Minibinder trials against a bacterial restriction endonuclease

The target is a restriction endonuclease from Bacteria, shown here as a sequence that may be one domain of the full protein.

Target sequence: MQLLNLKPNHKSVTAYYQSLGKFDQINIFNESAVKVAFQNLLETCGRQFDWSLVLEWTIKRPKLKPLRVDGAVVDAFKLTHGFWEAKDEHDDLGKEVRAKLELGYPKDNILFQSPKRAILYQNGRLVLDEDITKPENLVGTLKHFFEYLPRSICS

Starting binder sequence: GRRRRLSRRDYEKYKEILRRVLNNIEEGFLSMDEAVEAFAEYSKKNPNLLDILEEVAERLEGSEEERELAELARELIREVRRALRREEEEDED

This is the structural model for those sequences.
Amino acid sequence: MQLLNLKPNHKSVTAYYQSLGKFDQINIFNESAVKVAFQNLLETCGRQFDWSLVLEWTIKRPKLKPLRVDGAVVDAFKLTHGFWEAKDEHDDLGKEVRAKLELGYPKDNILFQSPKRAILYQNGRLVLDEDITKPENLVGTLKHFFEYLPRSICS
Amino acid sequence: GRRRRLSRRDYEKYKEILRRVLNNIEEGFLSMDEAVEAFAEYSKKNPNLLDILEEVAERLEGSEEERELAELARELIREVRRALRREEEEDED
């Protein structure tokens, strides 16, 4: 089982928060810029597993309309390991997550993220709902997301 | 045939890959045909893949708890070989 090598003071975590701070200081703060900062962090973490973040991923569903997510973490076999859906700072993340889950978004490993909050579902359950302005919470969330192993079908 | 047995680390790595294939298929994220295509593509750059999967399947068949995964591995190997043969014949035409 591979573990994410990440600490709250890691340079990639620090760079993420520095990017957010710079956007706030110049009063040019928009969803796309914040999303790119988080995307870069996900890509850096994914490289430890030889996984890539593929943006605008289409989730196929038997006999239903496909769903779109902001990103999927995939391996060399094009197998998905997790999904990422970013939300605006002005959105009520809890309400948005409930709406997405009611639409049928998967619950096996999906990270819903806004600039200040992250909600993680794994194995059909809410696993984390954290204030990610705190580096410890961000790192803990990323560890759960990247270290996730799906349940065994043989168990 | 086989010259060497897989290390424990490599066995566990490819067993986990097979578990993820099964999970993705059951969740509806992946069809068997799509899995076959991805593995066939990977095998072109990693020619030992099918031999590795054969050994993994053999070890899985030694366990009742892993029967479903062993069956997936065998079907995947069979279908990947069939897809590779089909592509080779098309390229020759």
């Amino acid at each position: 089982m591979q573990l994410l090598n990440l600490k709250p003071n890691h340079k990639s975590v620090t760079a993420y928060y520095q990017s957010l701070g710079k956007f706030d200081q110049i009063n040019i703060f928009n969803e796309s810029a914040v999303k790119v900062a988080f995307q870069n962090l996900l890509e850096t973490c994914g490289r430890q597993f030889d996984w890539s973040l593929v943006l605008e991923w289409t989730i196929k569903r038997p006999k239903l309309k496909p769903l779109r997510v902001d990103g999927a973490v995939v391996d060399a076999f094009k197998l998905t390991h997790g999904f990422w859906e970013a939300k605006d700072e002005h959105d009520d993340l809890g309400k948005e997550v409930r709406a997405k889950l009611e639409l049928g978004y998967p619950k096996d490993n999906i990270l819903f993220q806004s600039p200040k909050r992250a909600i993680l579902y794994q194995n059909g359950r809410l696993v984390l709902d954290e204030d990610i302005t705190k580096p410890e919470n961000l790192v803990g969330t990323l560890k759960h997301f990247f270290e996730y192993l799906p349940r065994s079908i043989c168990s | 045939g086989r010259r060497r047995r897989l290390s424990r680390r490599d066995y566990e790595k490819y067993k986990e890959i097979l578990r993820r294939v099964l999970n993705n298929i059951e969740e509806g994220f992946l069809s068997m045909d799509e899995a076959v295509e991805a593995f066939a593509e990977y095998s072109k750059k990693n020619p030992n893949l099918l031999d590795i999967l054969e050994e993994v399947a053999e070890r899985l068949e030694g366990s009742e708890e892993e029967r479903e995964l062993a069956e997936l591995a065998r079907e995947l190997i069979r279908e990947v070989r069939r897809a590779l043969r089909r592509e080779e014949e098309e390229d020759e035409d």

Every structure, contact and outcome below is computed by a prediction model, and none has been checked by experiment.

Trial 1 is I17M, made on the starting design. I17 sits in helix 1 of the binder, where its side chain rests against the target's F77. The swap keeps the residue nonpolar but trades a branched side chain for a longer, more flexible one. Predicted binding is reduced, and the starting design stays the running best. With M17 in place the model no longer settles on a trustworthy arrangement of the two chains, so there are no new contacts to read. Methionine's flexibility may make it a poorer partner for F77 than the more compact isoleucine.

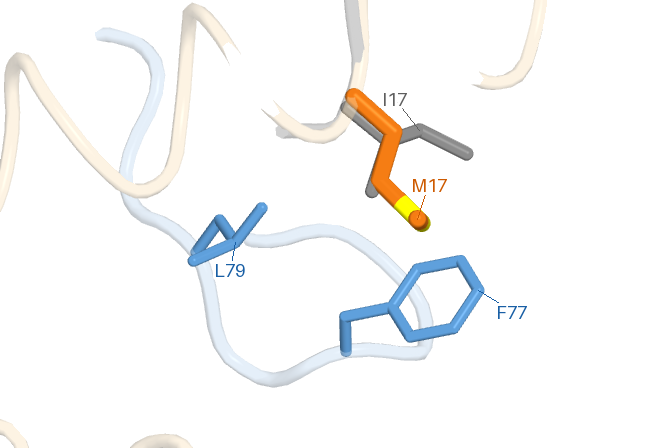
Close-up of I17M near the target's F77 and L79, with the old side chain in gray, the new one in orange and the target's residues in blue. These views use one predicted model apiece and draw its polar contacts as dashes; the description keeps to bonds found in a majority of the models.

Trial 2 is A38M, again on the starting design. A38 is in helix 2 and is small, yet it lies directly against the target's F77 and K78. Methionine puts a much longer nonpolar side chain at that spot. The variant is predicted to bind much worse, and the starting design is kept. The model cannot place M38 against the target with any confidence. A likely reason is size: where alanine already touches the target, a longer side chain may have no room.

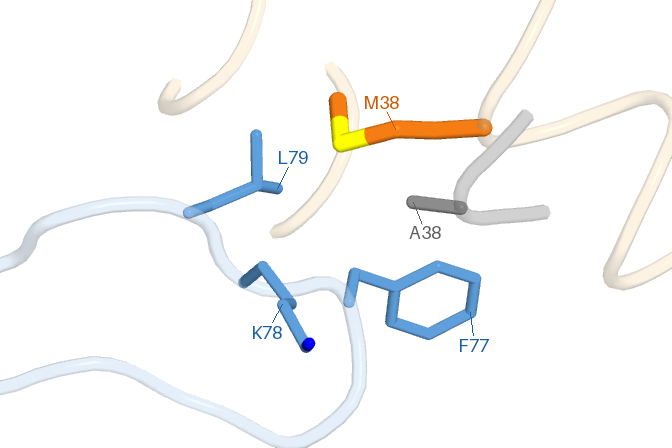
Close-up of A38M, with the target's F77, K78 and L79 drawn.

Trial 3 is E16Y, on the same starting design. E16 is in helix 1, one residue before I17, and its charged side chain has no lasting contact with the target. Tyrosine replaces that charge with a large aromatic ring. Predicted binding is improved, and the design with Y16 becomes the running best. Y16 now packs against the target's I153. Nearby, the side chain of the binder's R20 gives up its hydrogen bond to the target's H81 and makes one to the backbone of T80 instead. The gain probably comes from a ring that can cover nonpolar I153, which glutamate left untouched.

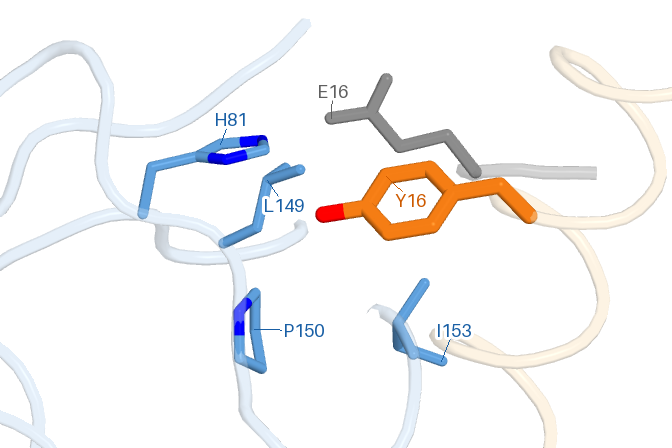
Close-up of E16Y, with the target's H81, L149, P150 and I153 drawn.

Trial 4 is G1S, made on the design with Y16. G1 is the first residue of the binder, in a loose end that has no steady contact with the target. Serine adds a small polar side chain. Predicted binding is unchanged, and the swap is not carried forward. S1 makes no steady contact either, which fits a position that lies outside the interface.

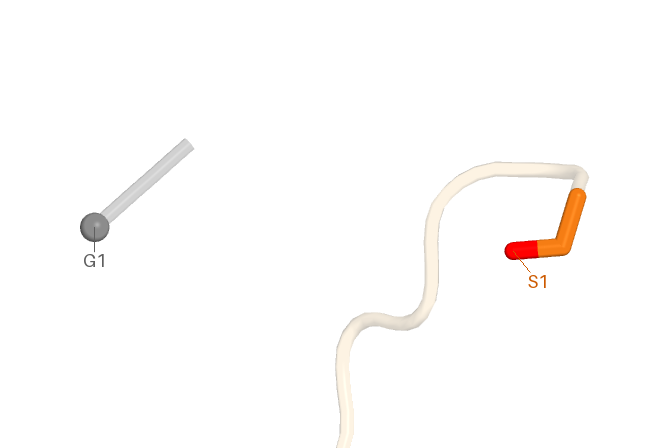
Close-up of G1S, with the old binder laid onto the new pose and no target residue close enough to be drawn.

Trial 5 is A38F, on the design with Y16. In this design A38 still packs against the target's F77. Phenylalanine would offer that ring another ring, at the cost of far more bulk. The variant is predicted to bind much worse, and the running best does not change. No reliable placement of F38 comes out of the model. As with methionine, the side chain is probably too large for the space alanine occupies, and being aromatic does not make up for it.

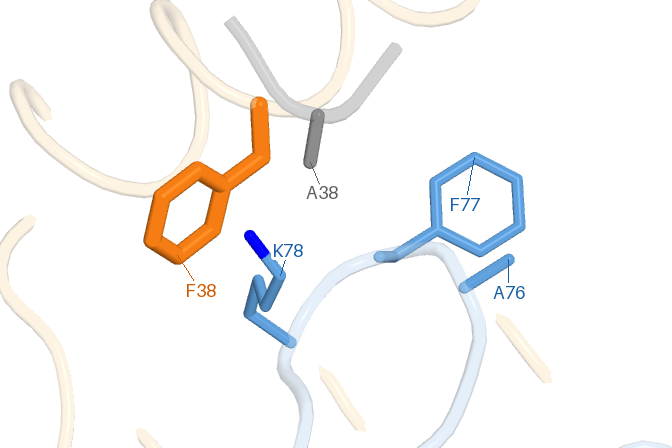
Close-up of A38F, with the target's A76, F77 and K78 drawn.

Trial 6 is E27I, on the design with Y16. E27 lies near the end of helix 1, where it only grazes the target's P62. Isoleucine removes the negative charge and puts a nonpolar side chain in its place. Predicted binding is improved, and the running best now carries E16Y/E27I. The contacts do not explain the gain: I27 touches P62 as lightly as E27 did, and the binder's F29 loses its packing on the target's K60. One possibility is that an uncharged side chain is simply better suited to lie near a proline.

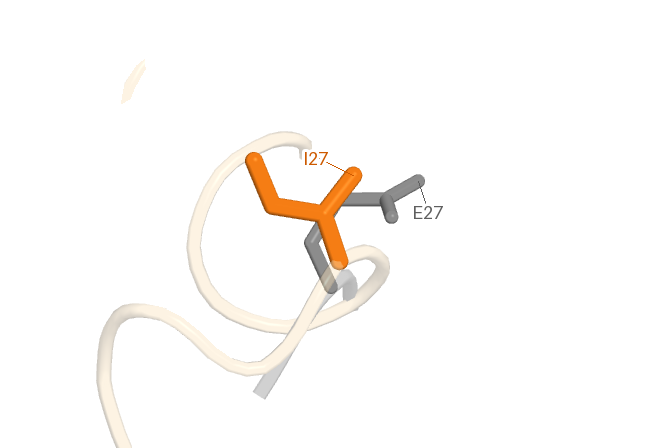
Close-up of E27I, with no target residue close enough to be drawn.

Trial 7 is A38I, on the E16Y/E27I design. A38 again packs against the target's F77 and K78. Isoleucine is nonpolar like alanine and has no ring, but it is branched and bulkier. The variant is predicted to bind much worse, and it is set aside. Once more the model gives no dependable pose. Methionine, phenylalanine and isoleucine differ in shape but are all larger than alanine, so size remains the simplest explanation.

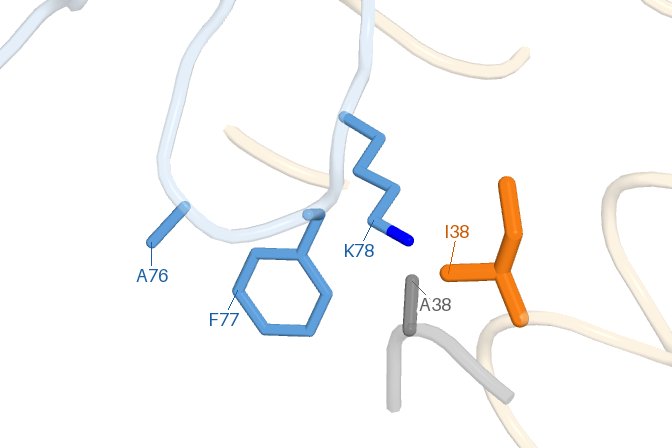
Close-up of A38I, with the target's A76, F77 and K78 drawn.

Trial 8 is A35Y, on the E16Y/E27I design. A35 is in helix 2, one turn before A38, and has no steady contact with the target. Tyrosine could extend from here towards the target's surface. The variant is predicted to bind much worse, so A35 stays. Yet the modelled contacts increase: Y35 packs on the target's K78 and L79, Y16 gains P150, I17 gains L79 and L30 gains K78. Nothing in this list explains the loss, and it shows that added contacts do not guarantee better predicted binding.

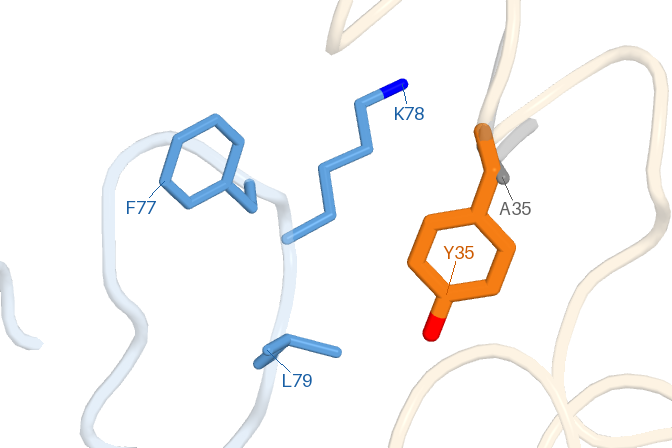
Close-up of A35Y on the E16Y/E27I design, with the target's F77, K78 and L79 drawn.

Trial 9 is L30A, on the E16Y/E27I design. L30 is in the loop between helices 1 and 2, and its side chain lightly touches the target's K78 and L79. Alanine cuts that side chain down to a stub. The variant is predicted to bind much worse, and L30 is kept. A30 has no steady contact with the target. R20 moves its packing from L79 to H81, while Y16 picks up L149 and N24 forms a hydrogen bond to T80, but these additions do not rescue the design. The likely reason is that alanine is too small to cover this part of the target.

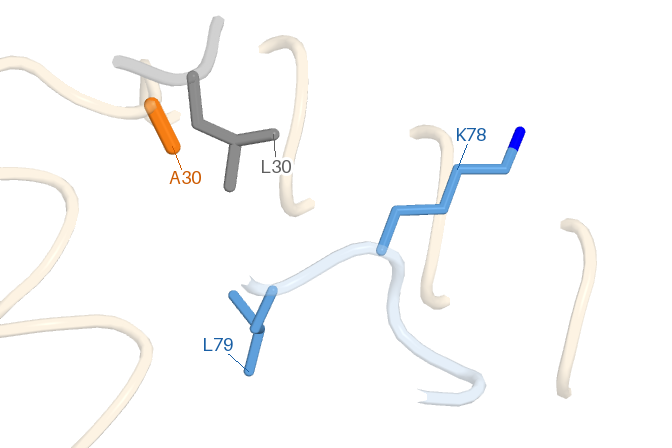
Close-up of L30A, with the target's K78 and L79 drawn.

Trial 10 is L30Y, on the same E16Y/E27I design. Here the leucine that brushes K78 and L79 gives way to a larger aromatic residue with a hydroxyl group. Predicted binding is unchanged, and the running best keeps L30. Y30 packs on the target's L79, and its side chain makes a hydrogen bond to the backbone of F77; R20 also packs on H81. Both leucine and tyrosine are large enough to cover the surface here, which may be why they come out level.

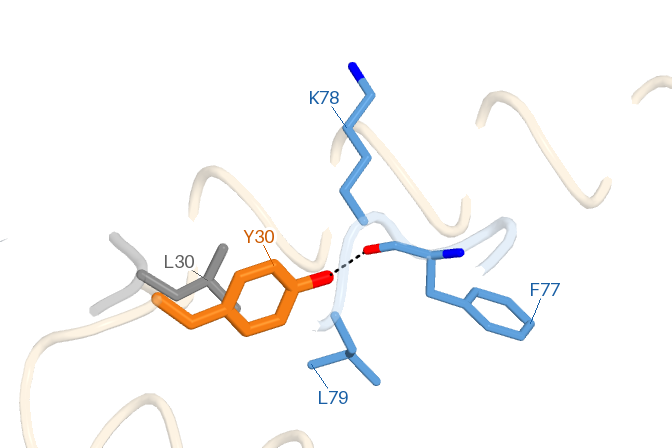
Close-up of L30Y, with the target's F77, K78 and L79 drawn.

Trial 11 is F29Q, on the E16Y/E27I design. F29 is in the same loop, next to L30, and packs against the target's I59. Glutamine gives up the nonpolar ring for a polar side chain that can form hydrogen bonds. Predicted binding is improved, and the running best becomes E16Y/E27I/F29Q. The side chain of Q29 makes hydrogen bonds to the backbone of the target's T58 and K60, and it also packs on K60. I27 now packs properly on P62, while the salt bridge between the binder's E34 and K60 is lost. The new hydrogen bonds, which phenylalanine's side chain cannot make, are the likely source of the gain.

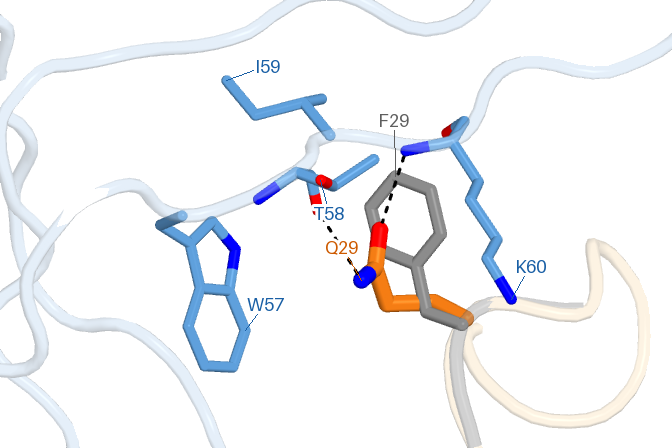
Close-up of F29Q, with the old binder laid onto the new pose and the target's W57, T58, I59 and K60 drawn.

Trial 12 is Y42Q, on the E16Y/E27I/F29Q design. Y42 is in helix 2, one turn after A38, and its ring packs on the target's A76 and F77. Glutamine is polar and has no ring. Predicted binding is reduced, and Y42 stays. Q42 still touches A76 and F77, and E34 regains its salt bridge with K60, but I27 loses P62 and Q29 loses its hydrogen bond to the backbone of T58. Glutamine is probably a weaker match than an aromatic ring for the nonpolar pair it rests on.

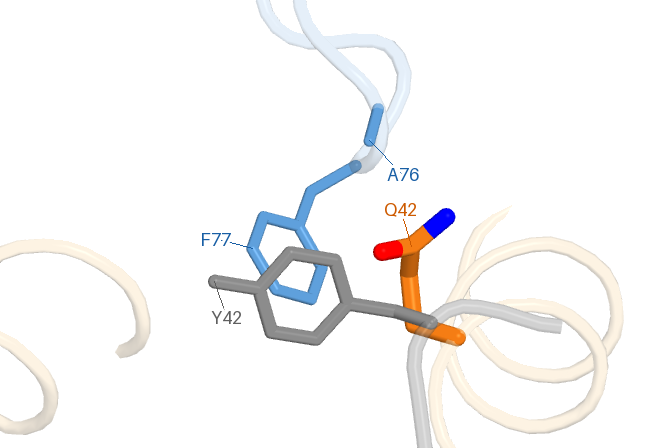
Close-up of Y42Q, with the target's A76 and F77 drawn.

Trial 13 is L60W, on the E16Y/E27I/F29Q design. L60 is in helix 3 and has no steady contact with the target. Tryptophan is larger and aromatic. Predicted binding is unchanged, and L60 is kept. W60 does not reach the target either. A38 loses its contact with K78 and Y42 its contact with A76, apparently at no cost. The flat result fits a residue away from the interface.

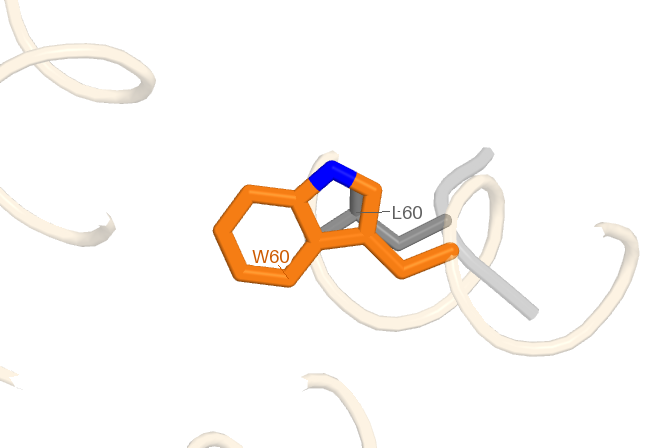
Close-up of L60W, with the old binder laid onto the new pose and no target residue close enough to be drawn.

Trial 14 is Y42W, on the E16Y/E27I/F29Q design. This swap keeps an aromatic side chain against A76 and F77 but makes it bulkier. The variant is predicted to bind much worse, and Y42 stays. The model finds no convincing pose with W42. Tryptophan may be too large for the space that tyrosine fills.

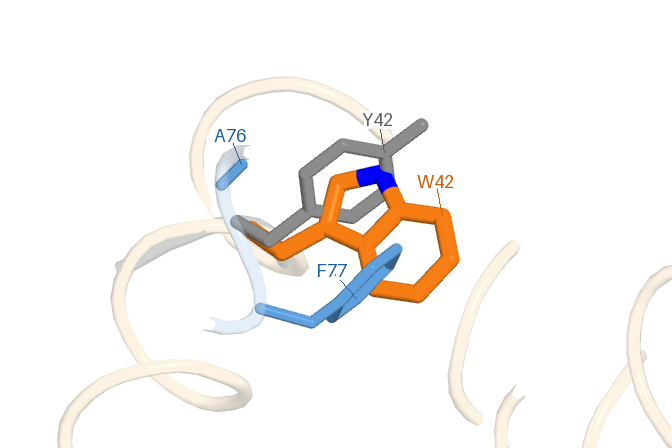
Close-up of Y42W, with the variant laid onto the earlier design's pose and the target's A76 and F77 drawn.

Trial 15 is F39Q, on the E16Y/E27I/F29Q design. F39 is in helix 2, beside A38, and packs on the target's F77. Glutamine exchanges its ring for a polar side chain. The variant is predicted to bind much worse, and F39 is kept. Q39 still touches F77, but the whole binder shifts. Y16 moves onto H81 and L149, R20 loses its hydrogen bond to the backbone of T80, I27 loses P62, and Q29 loses the backbone of T58. A polar side chain is probably a poor substitute for a ring against F77.

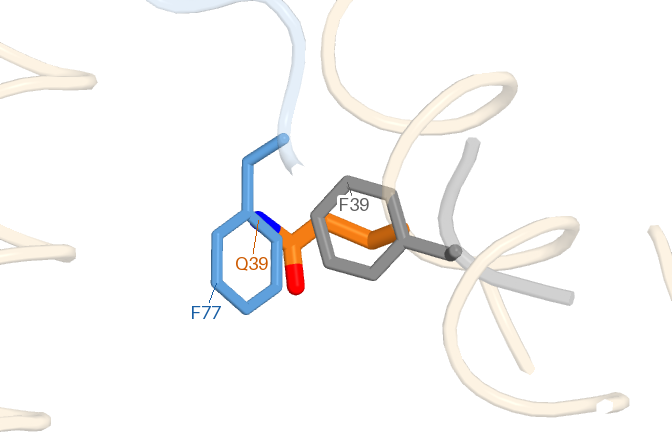
Close-up of F39Q, with the target's F77 drawn.

Trial 16 is R20D, on the E16Y/E27I/F29Q design. R20 is in helix 1, where it packs on the target's L79 and its side chain makes a hydrogen bond to the backbone of T80. Aspartate is shorter and carries the opposite charge. Predicted binding is reduced, and R20 stays. D20 still packs on L79, but the hydrogen bond is gone, and that loss is the likely reason.

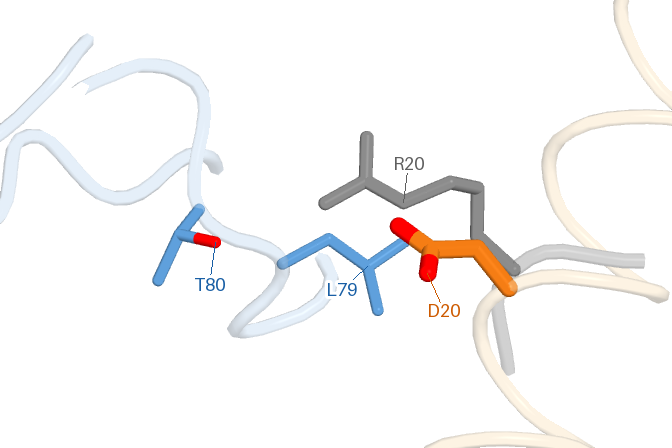
Close-up of R20D, with the target's L79 and T80 drawn.

Trial 17 is R20H, on the same E16Y/E27I/F29Q design. Histidine is also shorter than arginine, but it has a ring and can still form hydrogen bonds. Predicted binding is reduced, and R20 stays. The binder shifts, and H20 packs on the target's H81, Y148 and P150, with a hydrogen bond to H81. N24 takes over the hydrogen bond to the backbone of T80, while I27 loses P62 and Q29 loses the backbone of T58. H20 has plenty of contacts, but like D20 it lacks arginine's own bond to T80, which may be what matters.

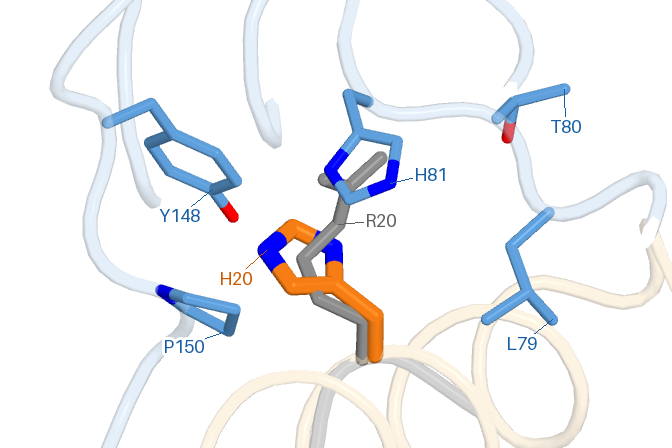
Close-up of R20H, with the old binder laid onto the new pose and the target's L79, T80, H81, Y148 and P150 drawn.

Trial 18 is A35Y, on the E16Y/E27I/F29Q design. It is the swap from trial 8, now on a design that has Q29 in place of F29. A35 still has no steady contact with the target. Predicted binding is improved, and Y35 joins the running best. Y35 packs on the target's F77, K78 and L79, L30 gains W57 and L49 gains F77, while V21 loses L79. Y35 also met K78 and L79 in trial 8, so its own packing cannot be the whole explanation. The two starting points differ only at position 29, so the effect of Y35 appears to depend on Q29, though the contacts do not show how.

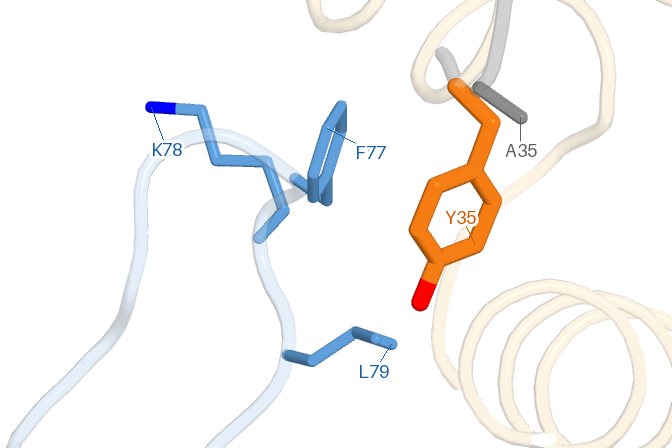
Close-up of A35Y on the E16Y/E27I/F29Q design, with the target's F77, K78 and L79 drawn.

The overall best is therefore the starting design with E16Y/E27I/F29Q/A35Y, and it is predicted to bind far better than the start.

Final binder sequence: GRRRRLSRRDYEKYKYILRRVLNNIEIGQLSMDEYVEAFAEYSKKNPNLLDILEEVAERLEGSEEERELAELARELIREVRRALRREEEEDED

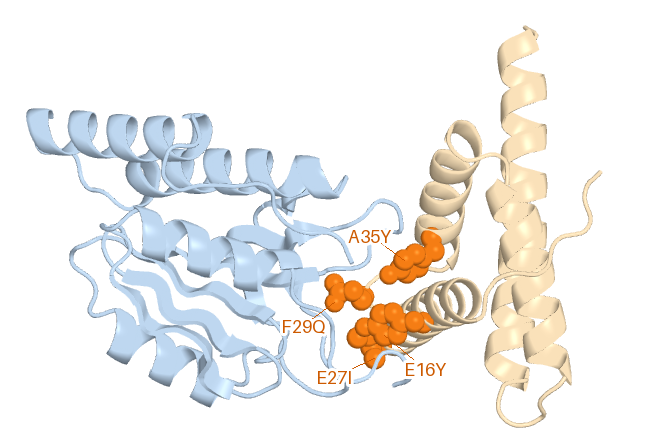
The whole final complex, with the target in pale blue, the binder in pale orange and the side chains that differ from the start as orange spheres.

What the predictions favor is a binder built around the target's F77 and its neighbors K78 and L79. Helix 2 carries much of this contact. Position 39 favors phenylalanine over polar glutamine, and position 42 favors tyrosine over both glutamine and the larger tryptophan. Position 38 should stay small, since all three larger nonpolar residues tried there cost a great deal. In helix 1, isoleucine is preferred to methionine at position 17, and arginine at position 20, where it can bond to T80.

Around this center, position 16 favors an aromatic ring near P150 and I153, and position 27 favors a nonpolar residue near P62, although the contacts explain that second gain less well. In the loop, position 29 favors glutamine, which bonds to the backbone of T58 and K60, and position 30 needs a side chain larger than alanine, with leucine and tyrosine about equal. Tyrosine at position 35 helps only in the design that has Q29, so it is best treated as part of a combination. Positions 1 and 60, away from the target, offer little to gain from the swaps tried. The things to avoid are bulk at position 38, loss of the rings facing F77, and the assumption that more contacts always mean better predicted binding.